# Reading a nanobody interface, edit by edit

The starting design is a 112-residue nanobody modelled against a carboxypeptidase regulatory-like domain-containing protein from Fodinibius. Every structure and outcome here is computed rather than measured, with each edit's effect inferred from the predicted interface.

Target sequence: MKSLLNLSILLLFLSVGCSKSTDSTTKEILLSGQVLELNSDSSSDPIASANVTAGGETTTSSSDGDYLLYLEPGTYELKATKNGFEPYSKSITIPEDTDGHYRDIIMTRSEN

Starting nanobody: EVQLVESGGGLVQAGGSLRLSCVASGIDISSDDMAWYRQPPGNERDWVATIVDDKTVYADSVKGRFTVSRDNAKNTLYLQMNSLEPEDTATYYCWDEDSIIWGQGTLVTVSS

Computed backbone of the complex, before any changes:
Amino acid sequence: MKSLLNLSILLLFLSVGCSKSTDSTTKEILLSGQVLELNSDSSSDPIASANVTAGGETTTSSSDGDYLLYLEPGTYELKATKNGFEPYSKSITIPEDTDGHYRDIIMTRSEN
Amino acid sequence: EVQLVESGGGLVQAGGSLRLSCVASGIDISSDDMAWYRQPPGNERDWVATIVDDKTVYADSVKGRFTVSRDNAKNTLYLQMNSLEPEDTATYYCWDEDSIIWGQGTLVTVSS
């Protein structure tokens, strides 16, 4: 069923929350992905409630590790933090003229 | 000279298969975050698939039909496209996020 997607789209366009204005001439691109921990057997586990930041925008990962940000095209420092994990930081580029950009965030547990 | 060169496009009947190659020169793509995009005629580039290390993620429209792989010995990213449909007609581009480079594109035409 498609109800969850419809609800998410409606909330993004109708609320005053963290959504960006639609009156800009500059297109925002959906950046999506998962925050993950890689295991030694090449499997991955989602990291819930990680803080994800780029371009002054902030979100938190879901129970399945999913995150979403809307950003104009450009180069950003993508950061993620979670207690017990080393801070993640990587330069990413959101390309122009695309319908979206997908980027997983791989985090490593702190040794201490 | 740093570049990505796609090849393997062409005309194919619906239900057929094609394998696209993206060969890198001047850079080593073995550890880069890479993606495939496609641009249908008269449209923007749509995200198709992403590979980070060996983890692959696909747009819903191509899940189960398309497979990304990487051959590090040949410095090449592949897109295997099966069960092709007319809606898959597009110019296909590879994108290297770490190097911030697009390939030149290869045209895939799927006829009814």

Numbering runs sequentially along each chain, without an antibody scheme.

The nanobody meets the target largely side-on. Its framework residues Y37, E44, R45, D46, W47 and W102 gather around the target loop running from P95 to G100. Its CDRs reach the adjoining strands: binder D33 and E97 form salt bridges with target R103, binder V57 rests against target Y102, and binder W95 and I100 touch target T93.

Each round edits the best design so far, called the reference, and is compared with it.

## Round 1: V57L

Binder V57, in CDR2, rests against target Y102. Is V57L predicted to improve recognition of the target?

Result: No, predicted recognition worsens sharply, and V57 stays. The variant cannot be placed on the target with confidence. Leucine is just as hydrophobic but longer, so this spot may favor a compact side chain.

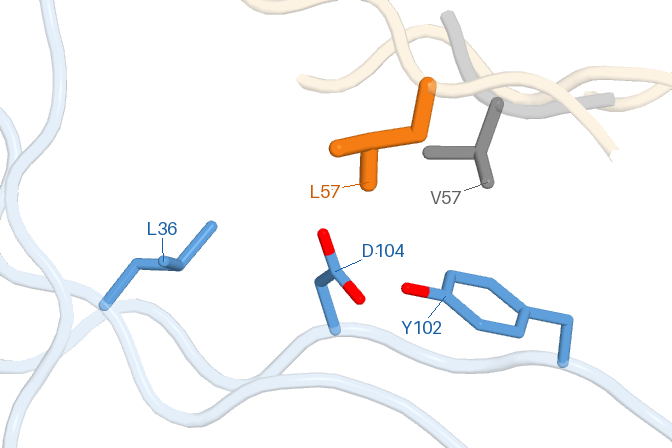
V57L near target L36, Y102 and D104, with the old side chain gray, the new one orange and target residues blue. These views use one predicted model apiece and draw its polar contacts as dashes; some don't hold up in repeat predictions, and the text doesn't count them.

## Round 2: T50S

Binder T50, in CDR2, only grazes target Y102. Would you expect T50S to be affinity-enhancing, affinity-reducing or neutral?

Result: Affinity-enhancing in the prediction, so T50S enters the reference. Serine still only grazes Y102, but binder V52 now leans on target R103. Removing a methyl group may let CDR2 settle closer.

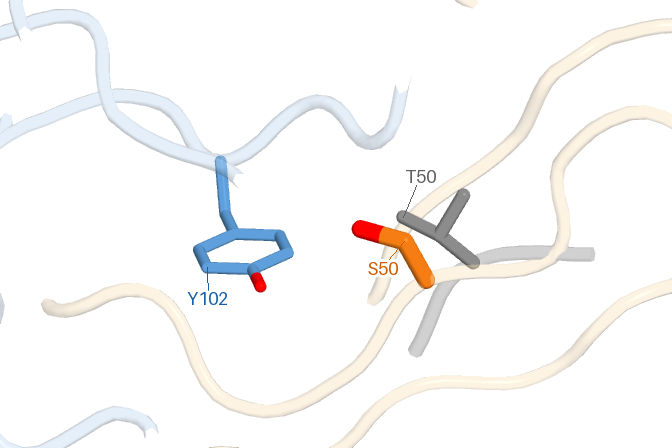
T50S beside target Y102.

## Round 3: E97G

Binder E97, in CDR3, lies against target I92 and T93, hydrogen-bonds to H101 and the T93 backbone, and forms a salt bridge with R103. What is the predicted binding outcome of E97G?

Result: A large reduction, and E97 stays. No reliable pose emerges. Glycine has no side chain to make those contacts and may also loosen the loop.

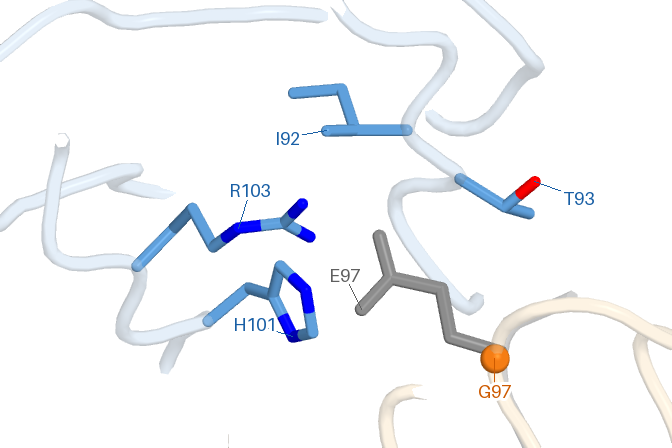
E97G overlaid on the earlier pose, with target I92, T93, H101 and R103.

## Round 4: E97N

Binder E97 offers its carboxylate to target H101 and R103, and asparagine is also polar. Does E97N confer better predicted recognition?

Result: No, it is predicted to be far worse and is dropped. The placement is again uncertain. Asparagine can hydrogen-bond, but it is shorter and uncharged, so polarity alone appears insufficient.

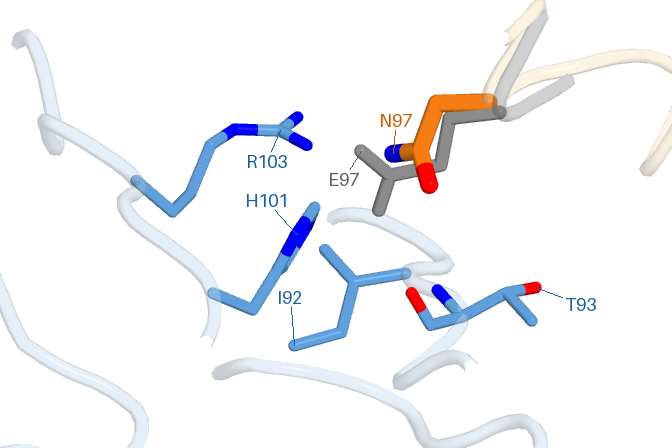
E97N overlaid on the earlier pose, with target I92, T93, H101 and R103.

## Round 5: D33K

In the reference, binder D33 of CDR1 forms salt bridges with target K90 and R103. Should D33K be classed as raising, lowering or preserving predicted affinity?

Result: Lowering it greatly, so D33 stays. The model finds no convincing way to seat the variant. Lysine would bring a positive charge to an already positive patch, probably turning attraction into repulsion.

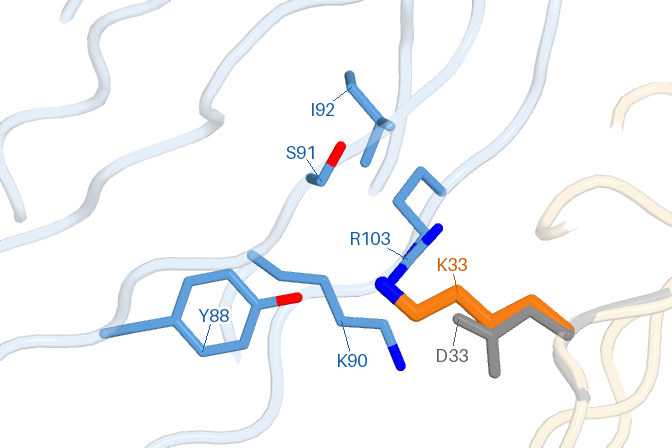
D33K overlaid on the earlier pose, with target Y88, K90, S91, I92 and R103.

## Round 6: S31D

Binder S31, in CDR1, has no consistent contact with the target. What does S31D do to predicted binding?

Result: It brings a reduction, and S31 stays. The aspartate finds no lasting partner either, so the contacts do not explain the loss.

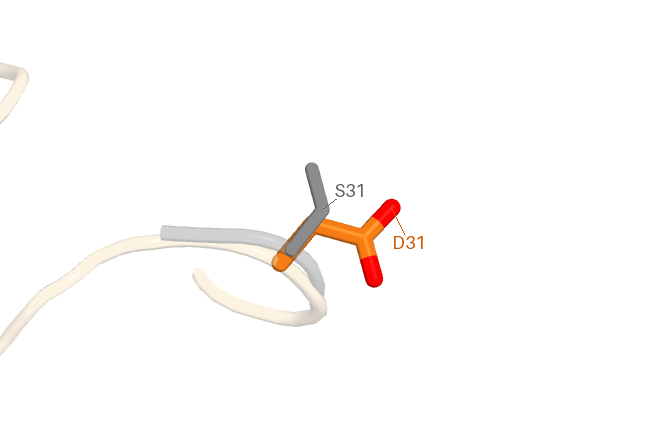
S31D, with no target residue near enough to draw.

## Round 7: V52W

Binder V52, in CDR2, leans on target R103. Is V52W expected to improve recognition?

Result: Yes, predicted recognition improves, and V52W joins T50S in the reference. Tryptophan spreads across target Y102, R103 and D104, although binder E97 loses touch with target I92. The broad ring probably helps by covering more surface, and aromatic faces pair well with arginine.

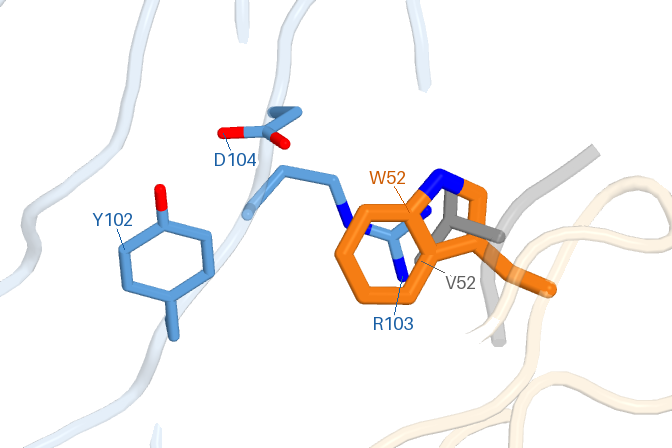
V52W with target Y102, R103 and D104.

## Round 8: D33E

Binder D33 pairs with target K90 and R103, and glutamate carries the same charge on a longer arm. Is D33E predicted to enhance affinity, reduce it or leave it alone?

Result: Strongly affinity-reducing in the model, so D33 stays. No dependable pose is found. Since the charge is unchanged, the extra methylene probably upsets the geometry.

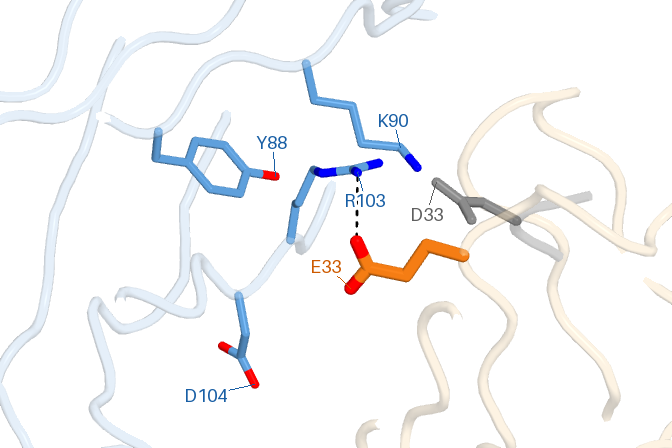
D33E with target Y88, K90, R103 and D104.

## Round 9: D33T

Threonine is close in size to binder D33, the partner of target K90 and R103. What binding outcome is computed for D33T?

Result: A large reduction, and the edit is dropped. The complex becomes too uncertain to read. A hydroxyl cannot form salt bridges, which suggests that this position needs charge as well as suitable length.

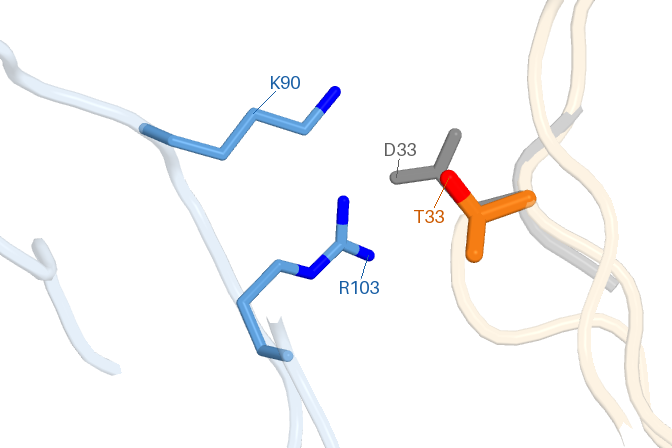
D33T overlaid on the earlier pose, with target K90 and R103.

## Round 10: V57I

Binder V57 still rests on target Y102, and isoleucine keeps its branching while adding a carbon. Does V57I improve predicted recognition?

Result: No, predicted recognition worsens, and V57 stays. Isoleucine gives up the Y102 contact and merely brushes target D104. As with leucine, the larger side chain seems to fit less well.

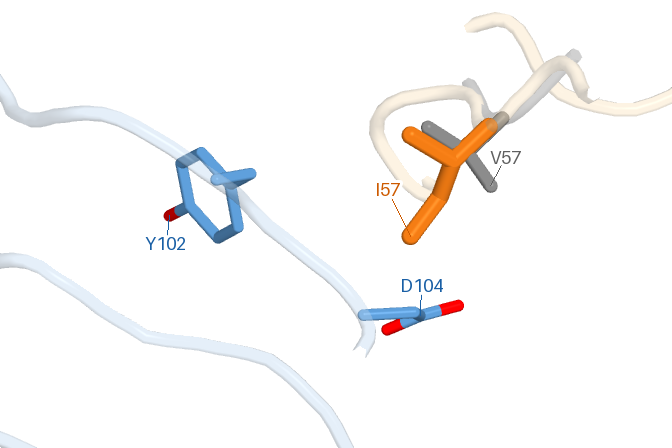
V57I with target Y102 and D104.

## Round 11: E97L

Binder E97 now touches target T93, hydrogen-bonds to its backbone and to H101, and pairs with R103. How would you classify the predicted effect of E97L on affinity?

Result: Strongly affinity-reducing, so E97 stays. The model cannot settle on a pose. Leucine supplies bulk but no hydrogen bonds or charge, which likely leaves the target's polar groups unsatisfied.

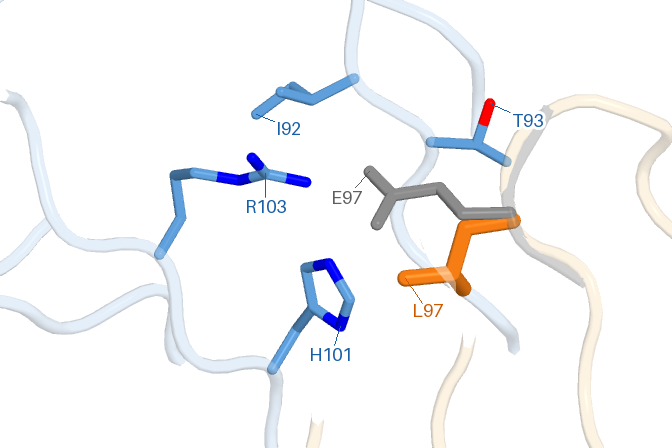
E97L overlaid on the earlier pose, with target I92, T93, H101 and R103.

## Round 12: E97D

Binder E97 links target T93, H101 and R103, and aspartate carries the same charge on a shorter arm. What is the predicted binding outcome of E97D?

Result: A large reduction, and the reference is unchanged. D97 holds no stable contact. Elsewhere, binder D33 loses its salt bridge to target K90, binder E44 leaves target T98, and binder W47 loses its backbone hydrogen bond to target D99. Aspartate probably falls short of its partners, unsettling the wider interface.

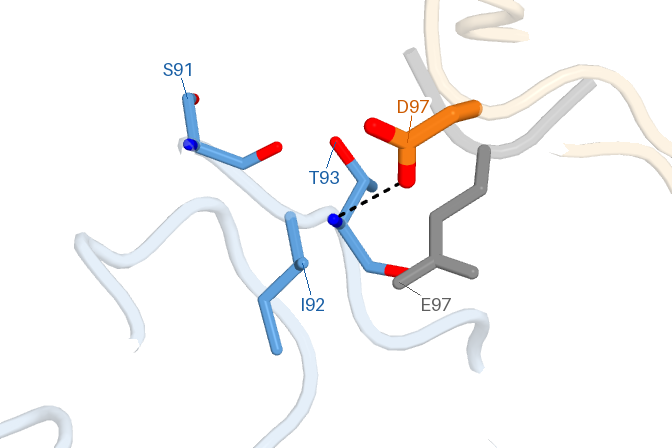
E97D with target S91, I92 and T93, the old binder overlaid on the new pose.

## Round 13: K55Y

Binder K55, in CDR2, makes only glancing contact with target L38. Is K55Y predicted to improve recognition?

Result: Yes, predicted recognition improves, and K55Y joins T50S and V52W in the reference. Tyrosine hydrogen-bonds to target D104 and lies against D104 and I106, while binder W52 loses contact with target Y102. A ring tipped with a hydroxyl seems well suited to this mix of hydrophobic and acidic surface.

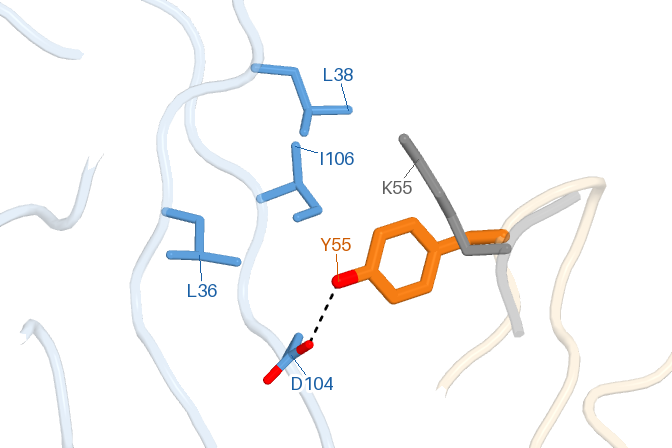
K55Y with target L36, L38, D104 and I106.

## Round 14: W52E

Binder W52 covers target R103 and D104. Would you class W52E as enhancing, reducing or neutral for predicted affinity?

Result: Neutral, or nearly so, and W52 stays. Glutamate forms salt bridges with target K90 and R103, and binder Y55 gains contact with target L38. These gains may roughly offset the loss of the ring.

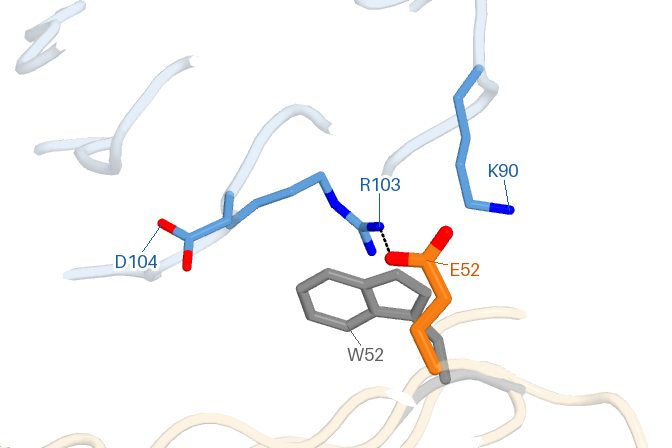
W52E with target K90, R103 and D104.

## Round 15: E97R

In this reference, binder E97 touches target I92 again and keeps its bonds to T93, H101 and R103. What outcome does the model give for binding with E97R?

Result: A large reduction, so E97 stays. No trustworthy pose appears. Arginine is bulkier and oppositely charged, and would probably crowd the site and repel R103.

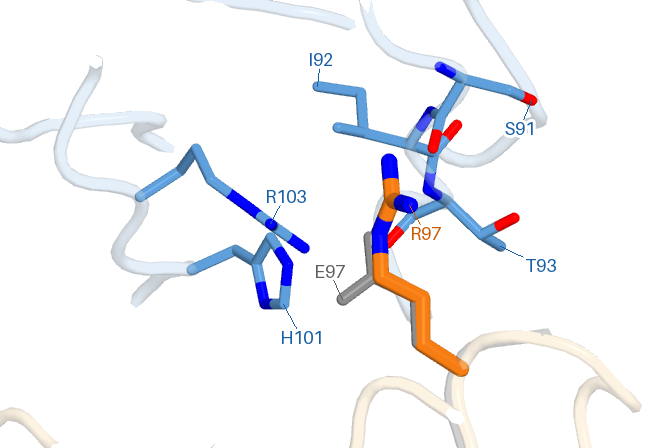
E97R overlaid on the earlier pose, with target S91, I92, T93, H101 and R103.

## Round 16: D33E

Binder D33 still pairs with target K90 and R103, but the reference has acquired Y55 since round 8. Does D33E improve predicted recognition in this setting?

Result: No, predicted recognition worsens, though less steeply than before, and D33 stays. E33 keeps the salt bridges, and binder Y55 gains contact with target L38. However, binder D46 loses touch with target D99, and binder W47 loses its backbone hydrogen bond to that residue. The longer acid may preserve its own pairing at the cost of shifting the framework.

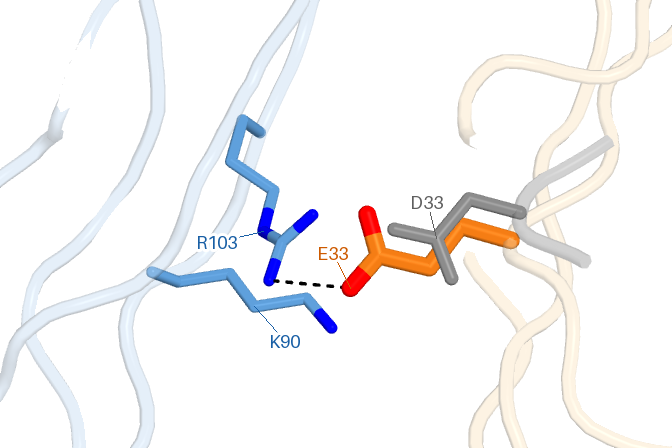
D33E with target K90 and R103.

## Round 17: E97D

Binder E97 contacts target I92, T93, H101 and R103. With Y55 now present, is E97D predicted to be affinity-enhancing, affinity-reducing or neutral?

Result: Strongly affinity-reducing in the prediction, so E97 stays. D97 touches T93 and hydrogen-bonds to its backbone but misses the other partners. Binder Y37 loses its hydrogen bond to the target G100 backbone, and binder W47 its backbone bond to target D99. Reach again appears to matter alongside charge.

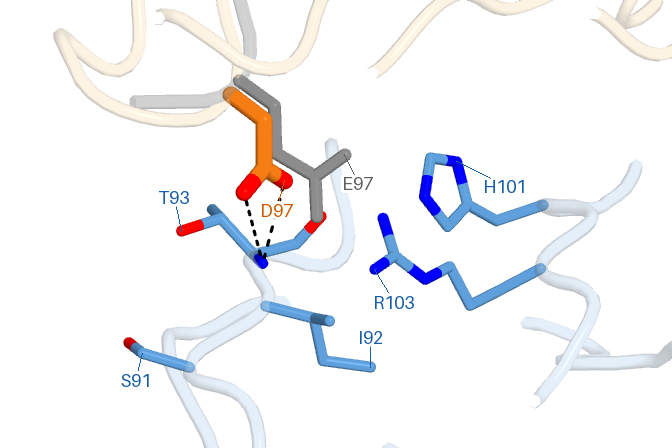
E97D with target S91, I92, T93, H101 and R103.

## The final design

The best design is T50S+V52W+K55Y, with every retained edit in CDR2. Its interface is modelled with confidence, and it is predicted to bind far better than the starting design.

Final nanobody: EVQLVESGGGLVQAGGSLRLSCVASGIDISSDDMAWYRQPPGNERDWVASIWDDYTVYADSVKGRFTVSRDNAKNTLYLQMNSLEPEDTATYYCWDEDSIIWGQGTLVTVSS

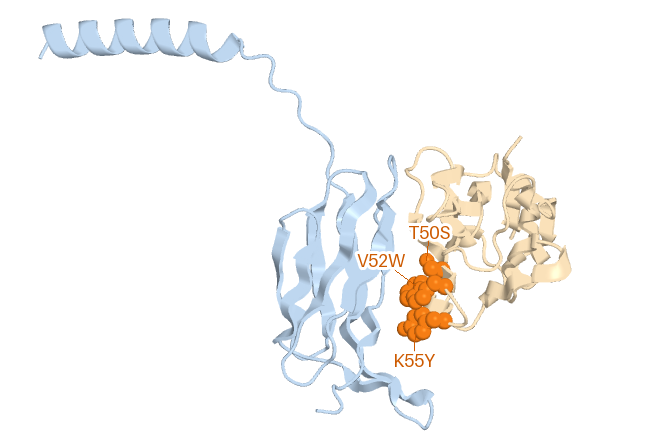
The final complex, with the target pale blue, the binder pale orange and the side chains that differ from the start as orange spheres.

## What this target wants

The predictions favor acids of particular lengths facing the target's basic patch. Binder position 33 suits aspartate, paired with target K90 and R103. Binder position 97 suits glutamate, which spans target I92, T93, H101 and R103. Every replacement tried at either position lowers predicted binding, including the other acid.

In CDR2, the predictions favor a small serine at 50, a compact valine at 57 against target Y102, and tyrosine at 55 against target D104 and I106. Position 52 can engage target R103 about equally well with tryptophan or glutamate.

Binder Y37, E44, R45, D46, W47 and W102 hold the target's P95–G100 loop, with W95 and I100 beside target T93. These residues were never edited, so their side-chain preferences are untested, but several poorer variants lose framework contacts to that loop.

The predictions argue against removing, reversing or resizing the acids at binder positions 33 and 97, enlarging V57 to leucine or isoleucine, and placing aspartate at 31.